Engineer: The target is quinol monooxygenase YgiN from the Telluria group.

Target sequence: MLAESTAVPHLLLRHVVLFAFKNDAPADAVDAVVAGFAKLPDAIPGIVGYETGTNVSPEGLNDGYTHCFMLTFSSAEARDDYLNHPAHVRFVKTLASCLERSLVIDYWAQQRPGPEEEQARILASVS

Starting minibinder sequence: QRVRFRDDDDERKARRLLRRLRRRFGTDATLVAFFYDYNEDGEEEGVYVFRLPDGSYVYAPSSDDDDDDYYEFHTLP

Predicted starting complex, target first:
Amino acid sequence: MLAESTAVPHLLLRHVVLFAFKNDAPADAVDAVVAGFAKLPDAIPGIVGYETGTNVSPEGLNDGYTHCFMLTFSSAEARDDYLNHPAHVRFVKTLASCLERSLVIDYWAQQRPGPEEEQARILASVS
Amino acid sequence: QRVRFRDDDDERKARRLLRRLRRRFGTDATLVAFFYDYNEDGEEEGVYVFRLPDGSYVYAPSSDDDDDDYYEFHTLP
């Protein structure tokens, strides 16, 4: 058995994109954007996570943003390669006819110890 | 970081766009990609991708606007 590394967990880079669509955007155009975004992980190397959803917050604080896409990268270089990749640029060109606004936040995700580590400590104290 | 061009006209336009971008945003702006796509009329067009000094990216498709001082750079979310 090889000794496990004692290095801190790698921080992942989250690239979070919110879309607000024009009031007159047809539903099938919006669906095409969602489908087109979902193809990017297969077309572009370096995307290590992809998830998406629509707003279900009841607070009315979403400011017209309805769709959220979160991509995960293992490095800033991978995120930059994605931004300038032709598949991404071609996708962005298709948004002009239906997209009203976008909002983007990138951050390094810090992990905290999970309940599993606490549970292991508890189990070690019980015979 | 070498961008490859199919012909000299595409490269000349890239240099012209980059000079305009550098006048507005600073000499550290760089061209990072060039590729072909199709416009709404189905005609092939060049697409230039630039990195700005603040680290953000923009693109500009080939257009008639390249013949005057007005041009349009688009953000990449």

Analyst: Every structure and binding effect here is a computed prediction, plausible but unmeasured.

Engineer: The first trial makes D7S and V49I in the binder. Loop residue D7 has no steady target contact, while V49, on strand 2, rests against target N84 and V89. Which way would binding move?

Analyst: Downward, the prediction says. S7 makes no steady contact either, and I49 touches the same pair as valine. Its extra carbon may fit poorly, but the contacts don't explain the loss. The starting design remains the parent sequence.

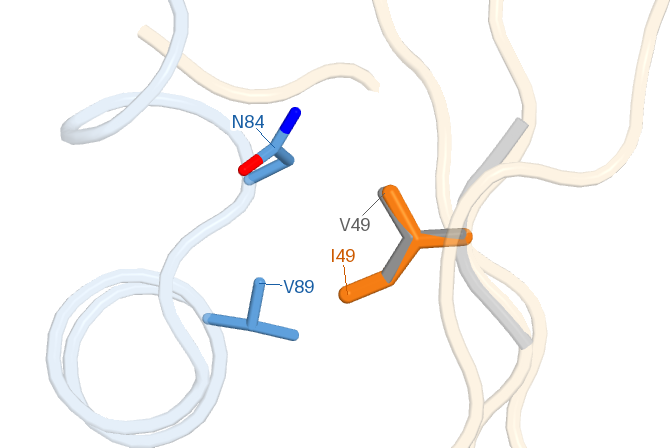
V49I beside target N84 and V89, with the old side chain gray, the new one orange and target residues blue. Only one of the repeated predictions is pictured each time, with dashes for its possible hydrogen bonds; the text follows the consensus of the predictions, so the two can differ.

Engineer: Next come F35R, Y57K, S62F and P77V. F35 lies against target P86, V89 and R90, and Y57 against target D80, L83 and N84. S62 has no steady partner, while P77 touches target V92 and makes a backbone hydrogen bond to target H88. Does this variant bind more or less avidly?

Analyst: Far less avidly, as modelled, and it cannot be placed reliably on the target. Replacing two aromatic rings with flexible, charged chains probably removes important packing, though no single substitution can be blamed.

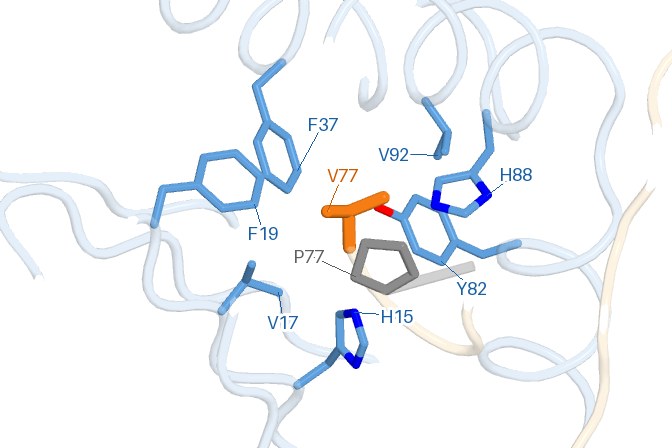
P77V with nearby target residues including F19, H88 and V92.

Engineer: F35P and Y57M replace the same two rings, on binder strands 1 and 3. Is that affinity-enhancing, affinity-reducing or neutral?

Analyst: Strongly affinity-reducing in the prediction, with no convincing bound arrangement. Proline lacks a backbone NH and may distort the strand, while methionine is nonpolar but offers no flat face. Either could be responsible.

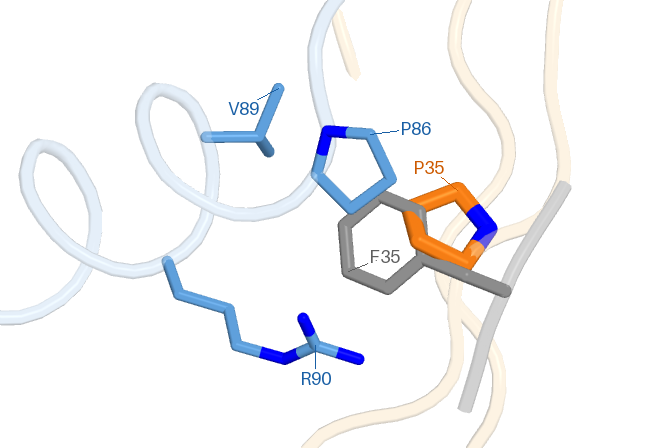
F35P laid onto the parent's pose, beside target P86, V89 and R90.

Engineer: Binder D37, on strand 1, forms salt bridges with target R90 and K93. Is D37I worse or better at binding than the parent sequence?

Analyst: It is predicted to be worse. I37 lies against target P86, R90 and K93, and binder Y57 gains a hydrogen bond to target D80. But both salt bridges go, as does the backbone hydrogen bond from binder Y36 to target R90. Nonpolar contact seems a poor exchange for charge pairing here.

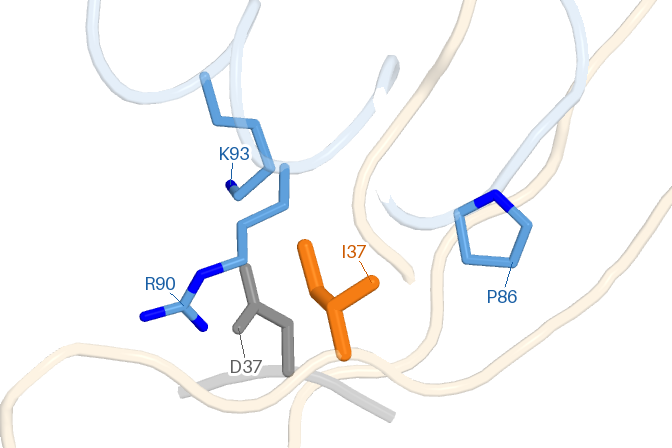
D37I beside target P86, R90 and K93.

Engineer: L76, in the binder's terminal loop, sits against target H88, V89 and V92. Does L76F disrupt or promote association?

Analyst: Modelled association is disrupted. F76 keeps those neighbors, but binder P77 loses its backbone hydrogen bond to target H88 and picks up target L95 and L99. The larger side chain probably pushes the tail out of position.

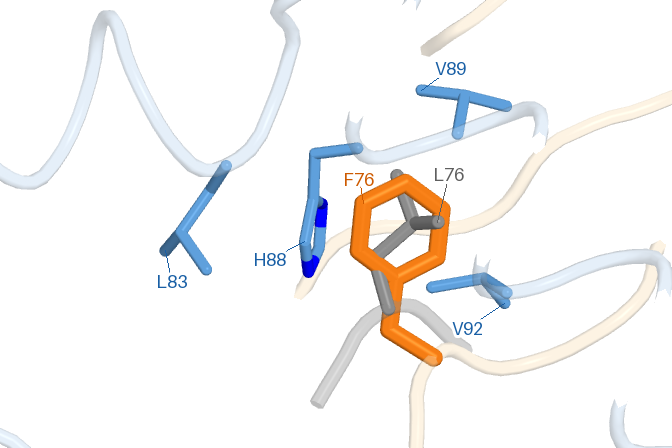
L76F among target L83, H88, V89 and V92.

Engineer: Suppose the parent sequence acquires D37Q, Y57N, Y59Q and L76I. The new position is Y59, on strand 3, which covers target V89, V92 and K93. Where would binding go?

Analyst: Sharply downward, by prediction, with no dependable complex. A negative charge and two rings give way to neutral amides, and the leucine changes shape. Both charge pairing and packing probably suffer, in unknown proportions.

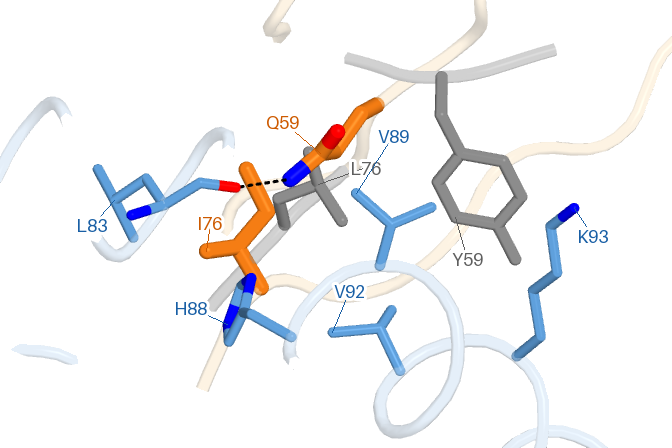
L76I and Y59Q with target L83, H88, V89, V92 and K93.

Engineer: V32F changes a strand 1 residue touching target N84, and comes with F35Y, Y57F and L76F at the packing positions already described. Is binding more or less avid?

Analyst: Much less avid, the prediction suggests, and the binder's placement becomes uncertain. Three of these substitutions add bulk, so crowding is plausible. L76F is unfavorable alone, but this trial cannot judge the others individually.

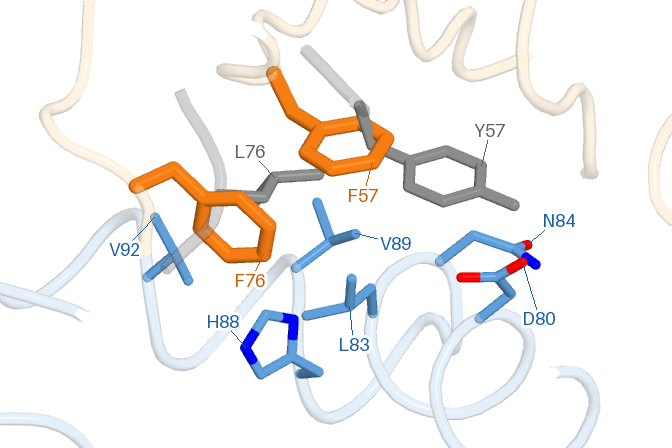
L76F and Y57F with target D80, L83, N84, H88, V89 and V92.

Engineer: How would you classify Y57I alone, which replaces the ring lying across target D80, L83 and N84?

Analyst: As greatly reducing predicted affinity, with no reliable docking. Being hydrophobic is evidently not enough at this position. The short, branched isoleucine probably cannot span the stretch of target helix that a flat ring covers.

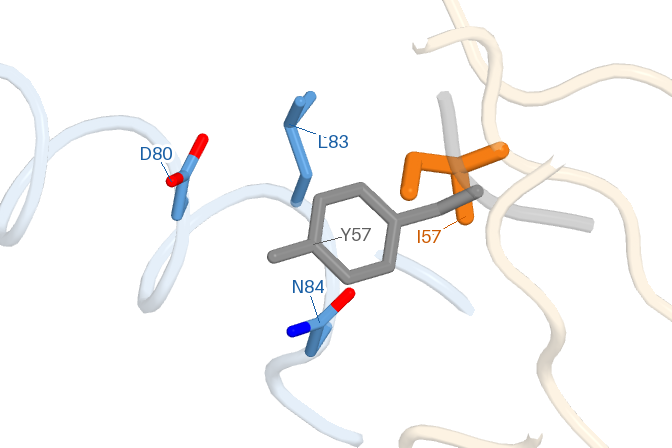
Y57I beside target D80, L83 and N84.

Engineer: L76Q changes the leucine against target H88, V89 and V92. Does it bind worse or better than the parent sequence?

Analyst: Far worse, as computed, and the binder finds no settled position. Glutamine is roughly leucine's size, but its amide needs hydrogen bond partners, which the target's two valine side chains cannot supply. That mismatch is the likely cost.

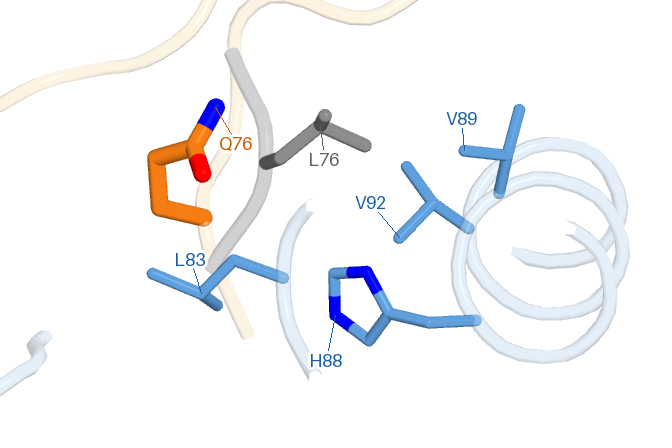
L76Q among target L83, H88, V89 and V92.

Engineer: D37R replaces the aspartate paired with target R90 and K93. What happens to association?

Analyst: It is predicted to be severely disrupted, leaving no trustworthy contacts to read. Arginine puts a positive charge beside two others, so attraction presumably turns into repulsion.

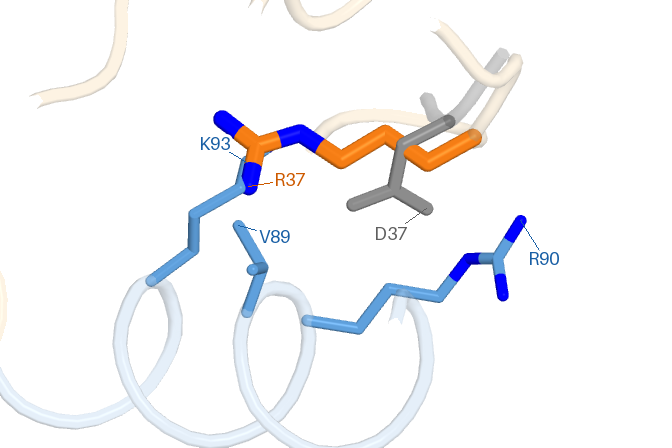
D37R laid onto the parent's pose, beside target V89, R90 and K93.

Engineer: D37N alters that same aspartate, and P77S the proline by target H88 and V92. In which direction would the pair move binding?

Analyst: Steeply downward is the expectation, with no clear bound arrangement. Asparagine keeps aspartate's shape without its charge, while serine gives up proline's rigidity and nonpolar surface. Lost salt bridges and a looser tail could both contribute.

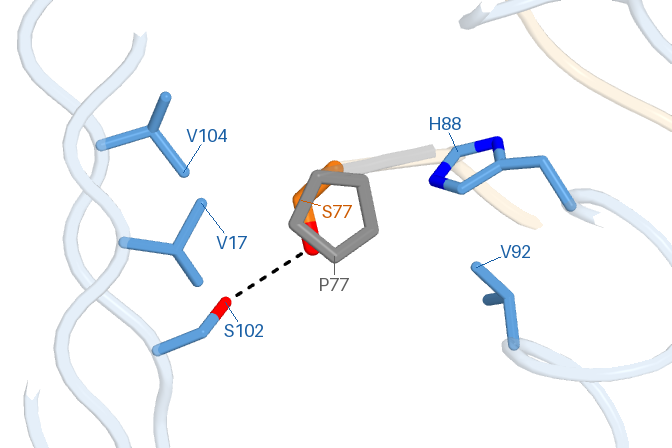
P77S with target V17, H88, V92, S102 and V104.

Engineer: Now take Y48F and Y57F. Y48, on strand 2, has no steady target contact, and Y57 is the ring over target D80, L83 and N84. Does the binder hold on more or less avidly?

Analyst: More avidly, according to the prediction, so this becomes the parent sequence. F57 keeps the same neighbors, F48 still has no steady partner, and binder R51 gains a salt bridge to target D80. The ring at 57 seems sufficient, and removing its hydroxyl may let R51 approach. F48 could also help through the binder's own fold, so the credit stays with the pair.

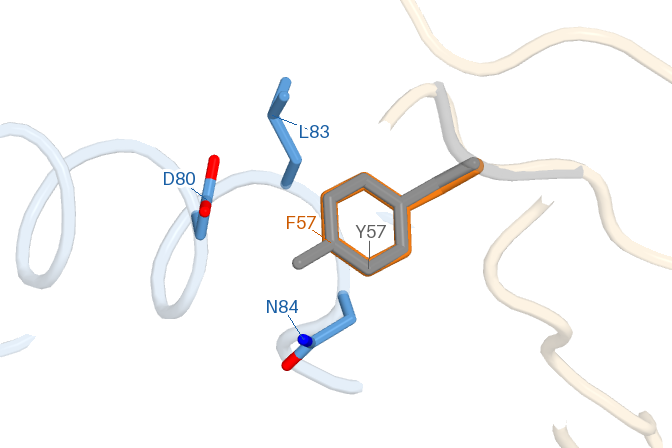
Y57F beside target D80, L83 and N84.

Engineer: Binder Y36 makes a backbone hydrogen bond to target R90, and D37 bridges to target R90 and K93. Do Y36E and D37E together enhance affinity, reduce it or leave it alone?

Analyst: They reduce predicted affinity greatly. E37 keeps both salt bridges, but E36 only grazes target R90, without the hydrogen bond. Binder V47 and V49 also lose contact with target K93 and V89, respectively. Either substitution may shift the sheet, and keeping the charge pairs apparently cannot compensate.

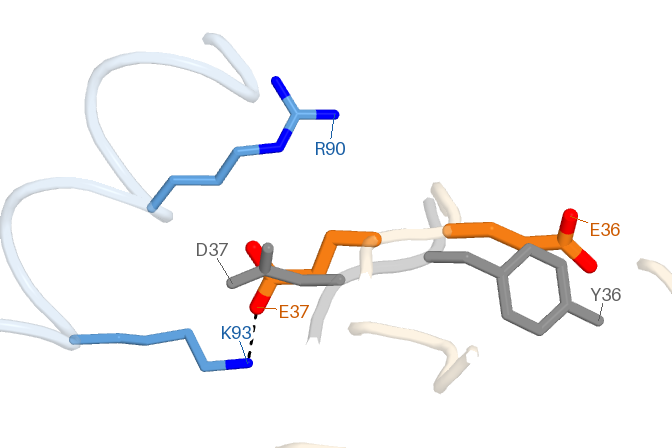
D37E and Y36E beside target R90 and K93.

Engineer: F35R and F57H change the rings over target P86, V89 and R90 and over target D80, L83 and N84. Is this variant a worse or better binder than the parent sequence?

Analyst: A much worse one in the prediction, with no credible placement. Histidine retains a ring but is smaller and more polar, and arginine brings a positive charge near target R90. Both plausibly weaken the packing.

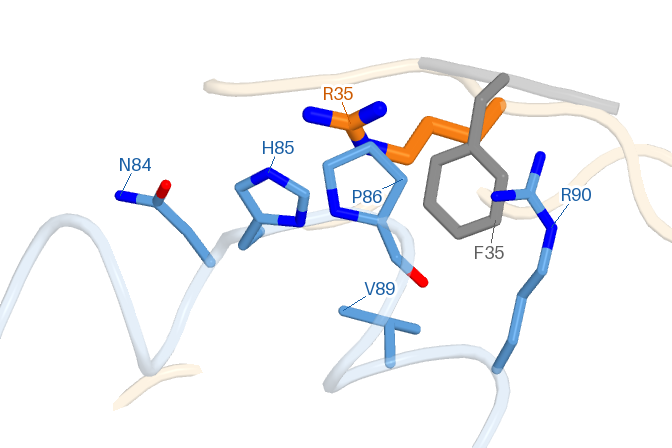
F35R laid onto the parent's pose, with target N84, H85, P86, V89 and R90.

Engineer: Does L76S, at the leucine touching target H88, V89 and V92, promote or disrupt association?

Analyst: It badly disrupts modelled association, and the binding position is unresolved. Serine is probably too small and polar to cover the valines. With phenylalanine and glutamine also faring poorly, this site seems to select for both moderate size and nonpolar character.

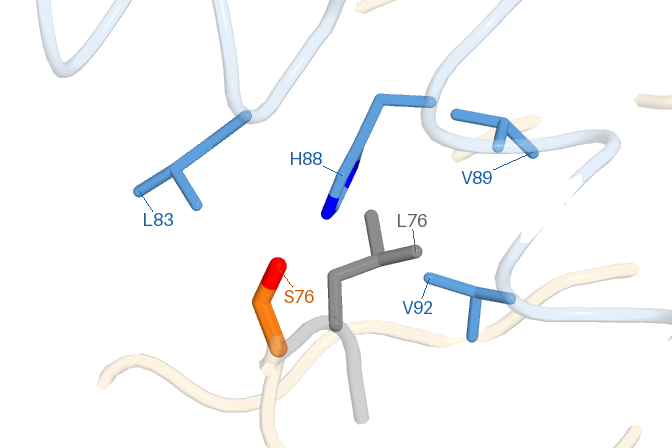
L76S among target L83, H88, V89 and V92.

Engineer: Binder F35 touches target P86, V89 and R90, and binder V49 touches target N84 and V89. If the parent sequence takes F35L and V49I, where does binding head?

Analyst: A long way down, as computed, without a well-defined complex. Both substitutions stay hydrophobic, so shape around target V89 may matter. V49I also appears in an earlier unfavorable pair, but neither trial isolates it.

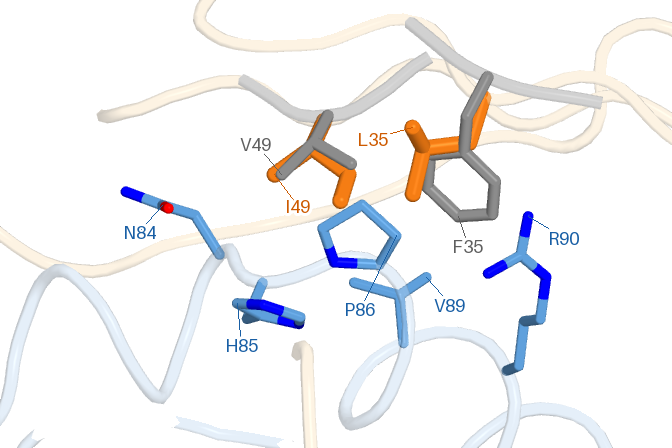
F35L and V49I laid onto the parent's pose, with target N84, H85, P86, V89 and R90.

Engineer: After D37Y, again at the partner of target R90 and K93, is binding more or less avid?

Analyst: Far less avid, by prediction, and no bound position is convincing. Like isoleucine and arginine, tyrosine removes the negative charge. Its bulk may explain why it is tolerated less well than isoleucine.

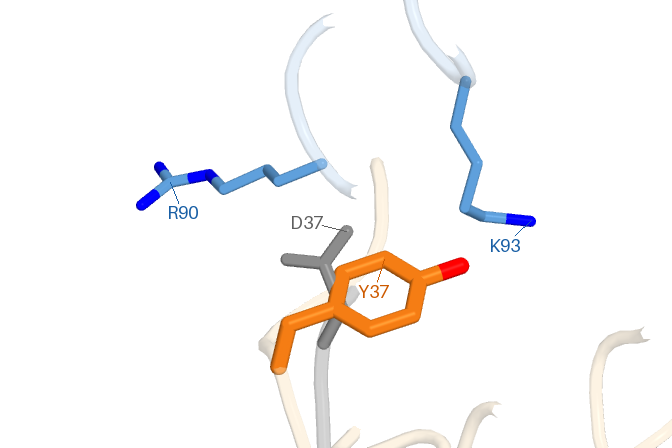
D37Y beside target R90 and K93.

Engineer: Consider R4E, A33N, T75K and P77I. Loop residue R4 has no steady partner, A33 on strand 1 brushes target N84, and T75 brushes target V92. In this parent, P77 touches target V92 and S102 and hydrogen bonds to target H88. How do you classify the variant?

Analyst: Affinity-enhancing, as predicted, and it becomes the parent sequence. N33 hydrogen bonds to the backbone of target N84. I77 keeps the backbone bond to target H88 and now reaches F19 and V104 in the target's strands. E4 has no steady contact, and K75 still only skims target V92. The added hydrogen bond and hydrophobic reach are the likeliest reasons, though neither is tested alone.

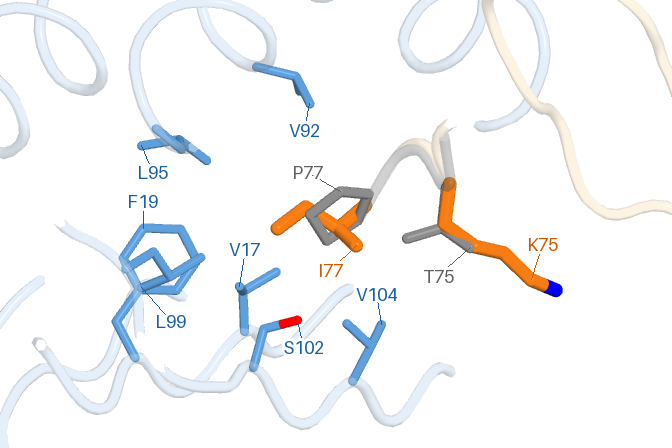
P77I and T75K with target residues including F19, V92, S102 and V104.

Engineer: R20, in binder helix 1, has no steady target contact. Is R20I worse or better at binding than the parent sequence?

Analyst: It is predicted to be better and is carried forward. I20 has no steady target contact either, so the interface doesn't explain the gain. An effect on the binder's own fold is possible.

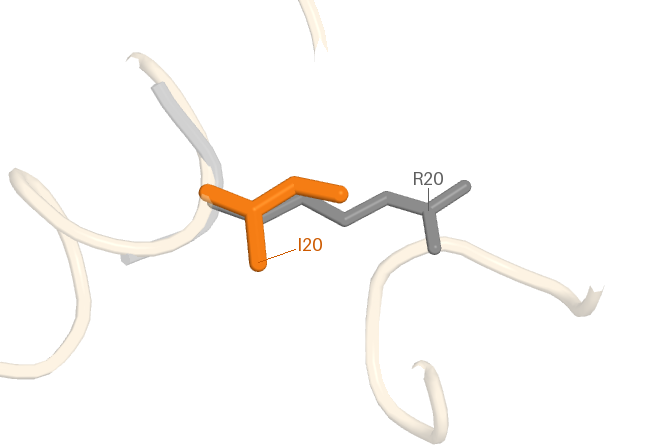
R20I, with no target residue close enough to be drawn.

Engineer: Which design ranks highest overall?

Analyst: That one, carrying R4E, R20I, A33N, Y48F, Y57F, T75K and P77I. Its predicted binding is far better than the starting design's, and its interface is modelled with confidence.

Final sequence: QRVEFRDDDDERKARRLLRILRRRFGTDATLVNFFYDYNEDGEEEGVFVFRLPDGSFVYAPSSDDDDDDYYEFHKLI

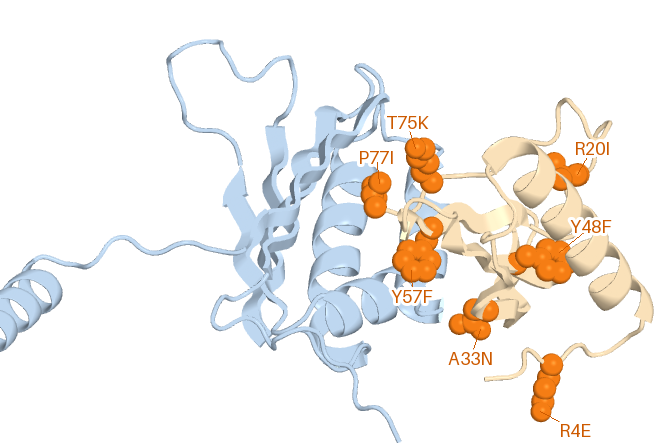
The whole final complex, with the target pale blue, the binder pale orange and side chains that differ from the start as orange spheres.

Engineer: What does this target want from a binder?

Analyst: The predictions favor a closely fitted sheet and tail over the target's helical stretch from D80 to K93. Binder F35, F57 and Y59 supply flat rings, supported by valines at 32, 47 and 49 and leucine at 76. Single substitutions support the ring at 57 and the leucine, while the evidence for 35 and 59 comes only from combinations. Isoleucine at 77 extends this nonpolar surface to target F19 and V104.

Around that packing, they favor aspartate at binder position 37 facing target R90 and K93. The best design also pairs binder E45 with target K93 and binder R51 with target D80, and has hydrogen bonds from binder N33, Y36 and I77 to target N84, R90 and H88, respectively.

They argue against removing or reversing the charge at 37, putting a polar or bulkier residue at 76, giving up the rings at 35 and 57, or enlarging several packed side chains at once.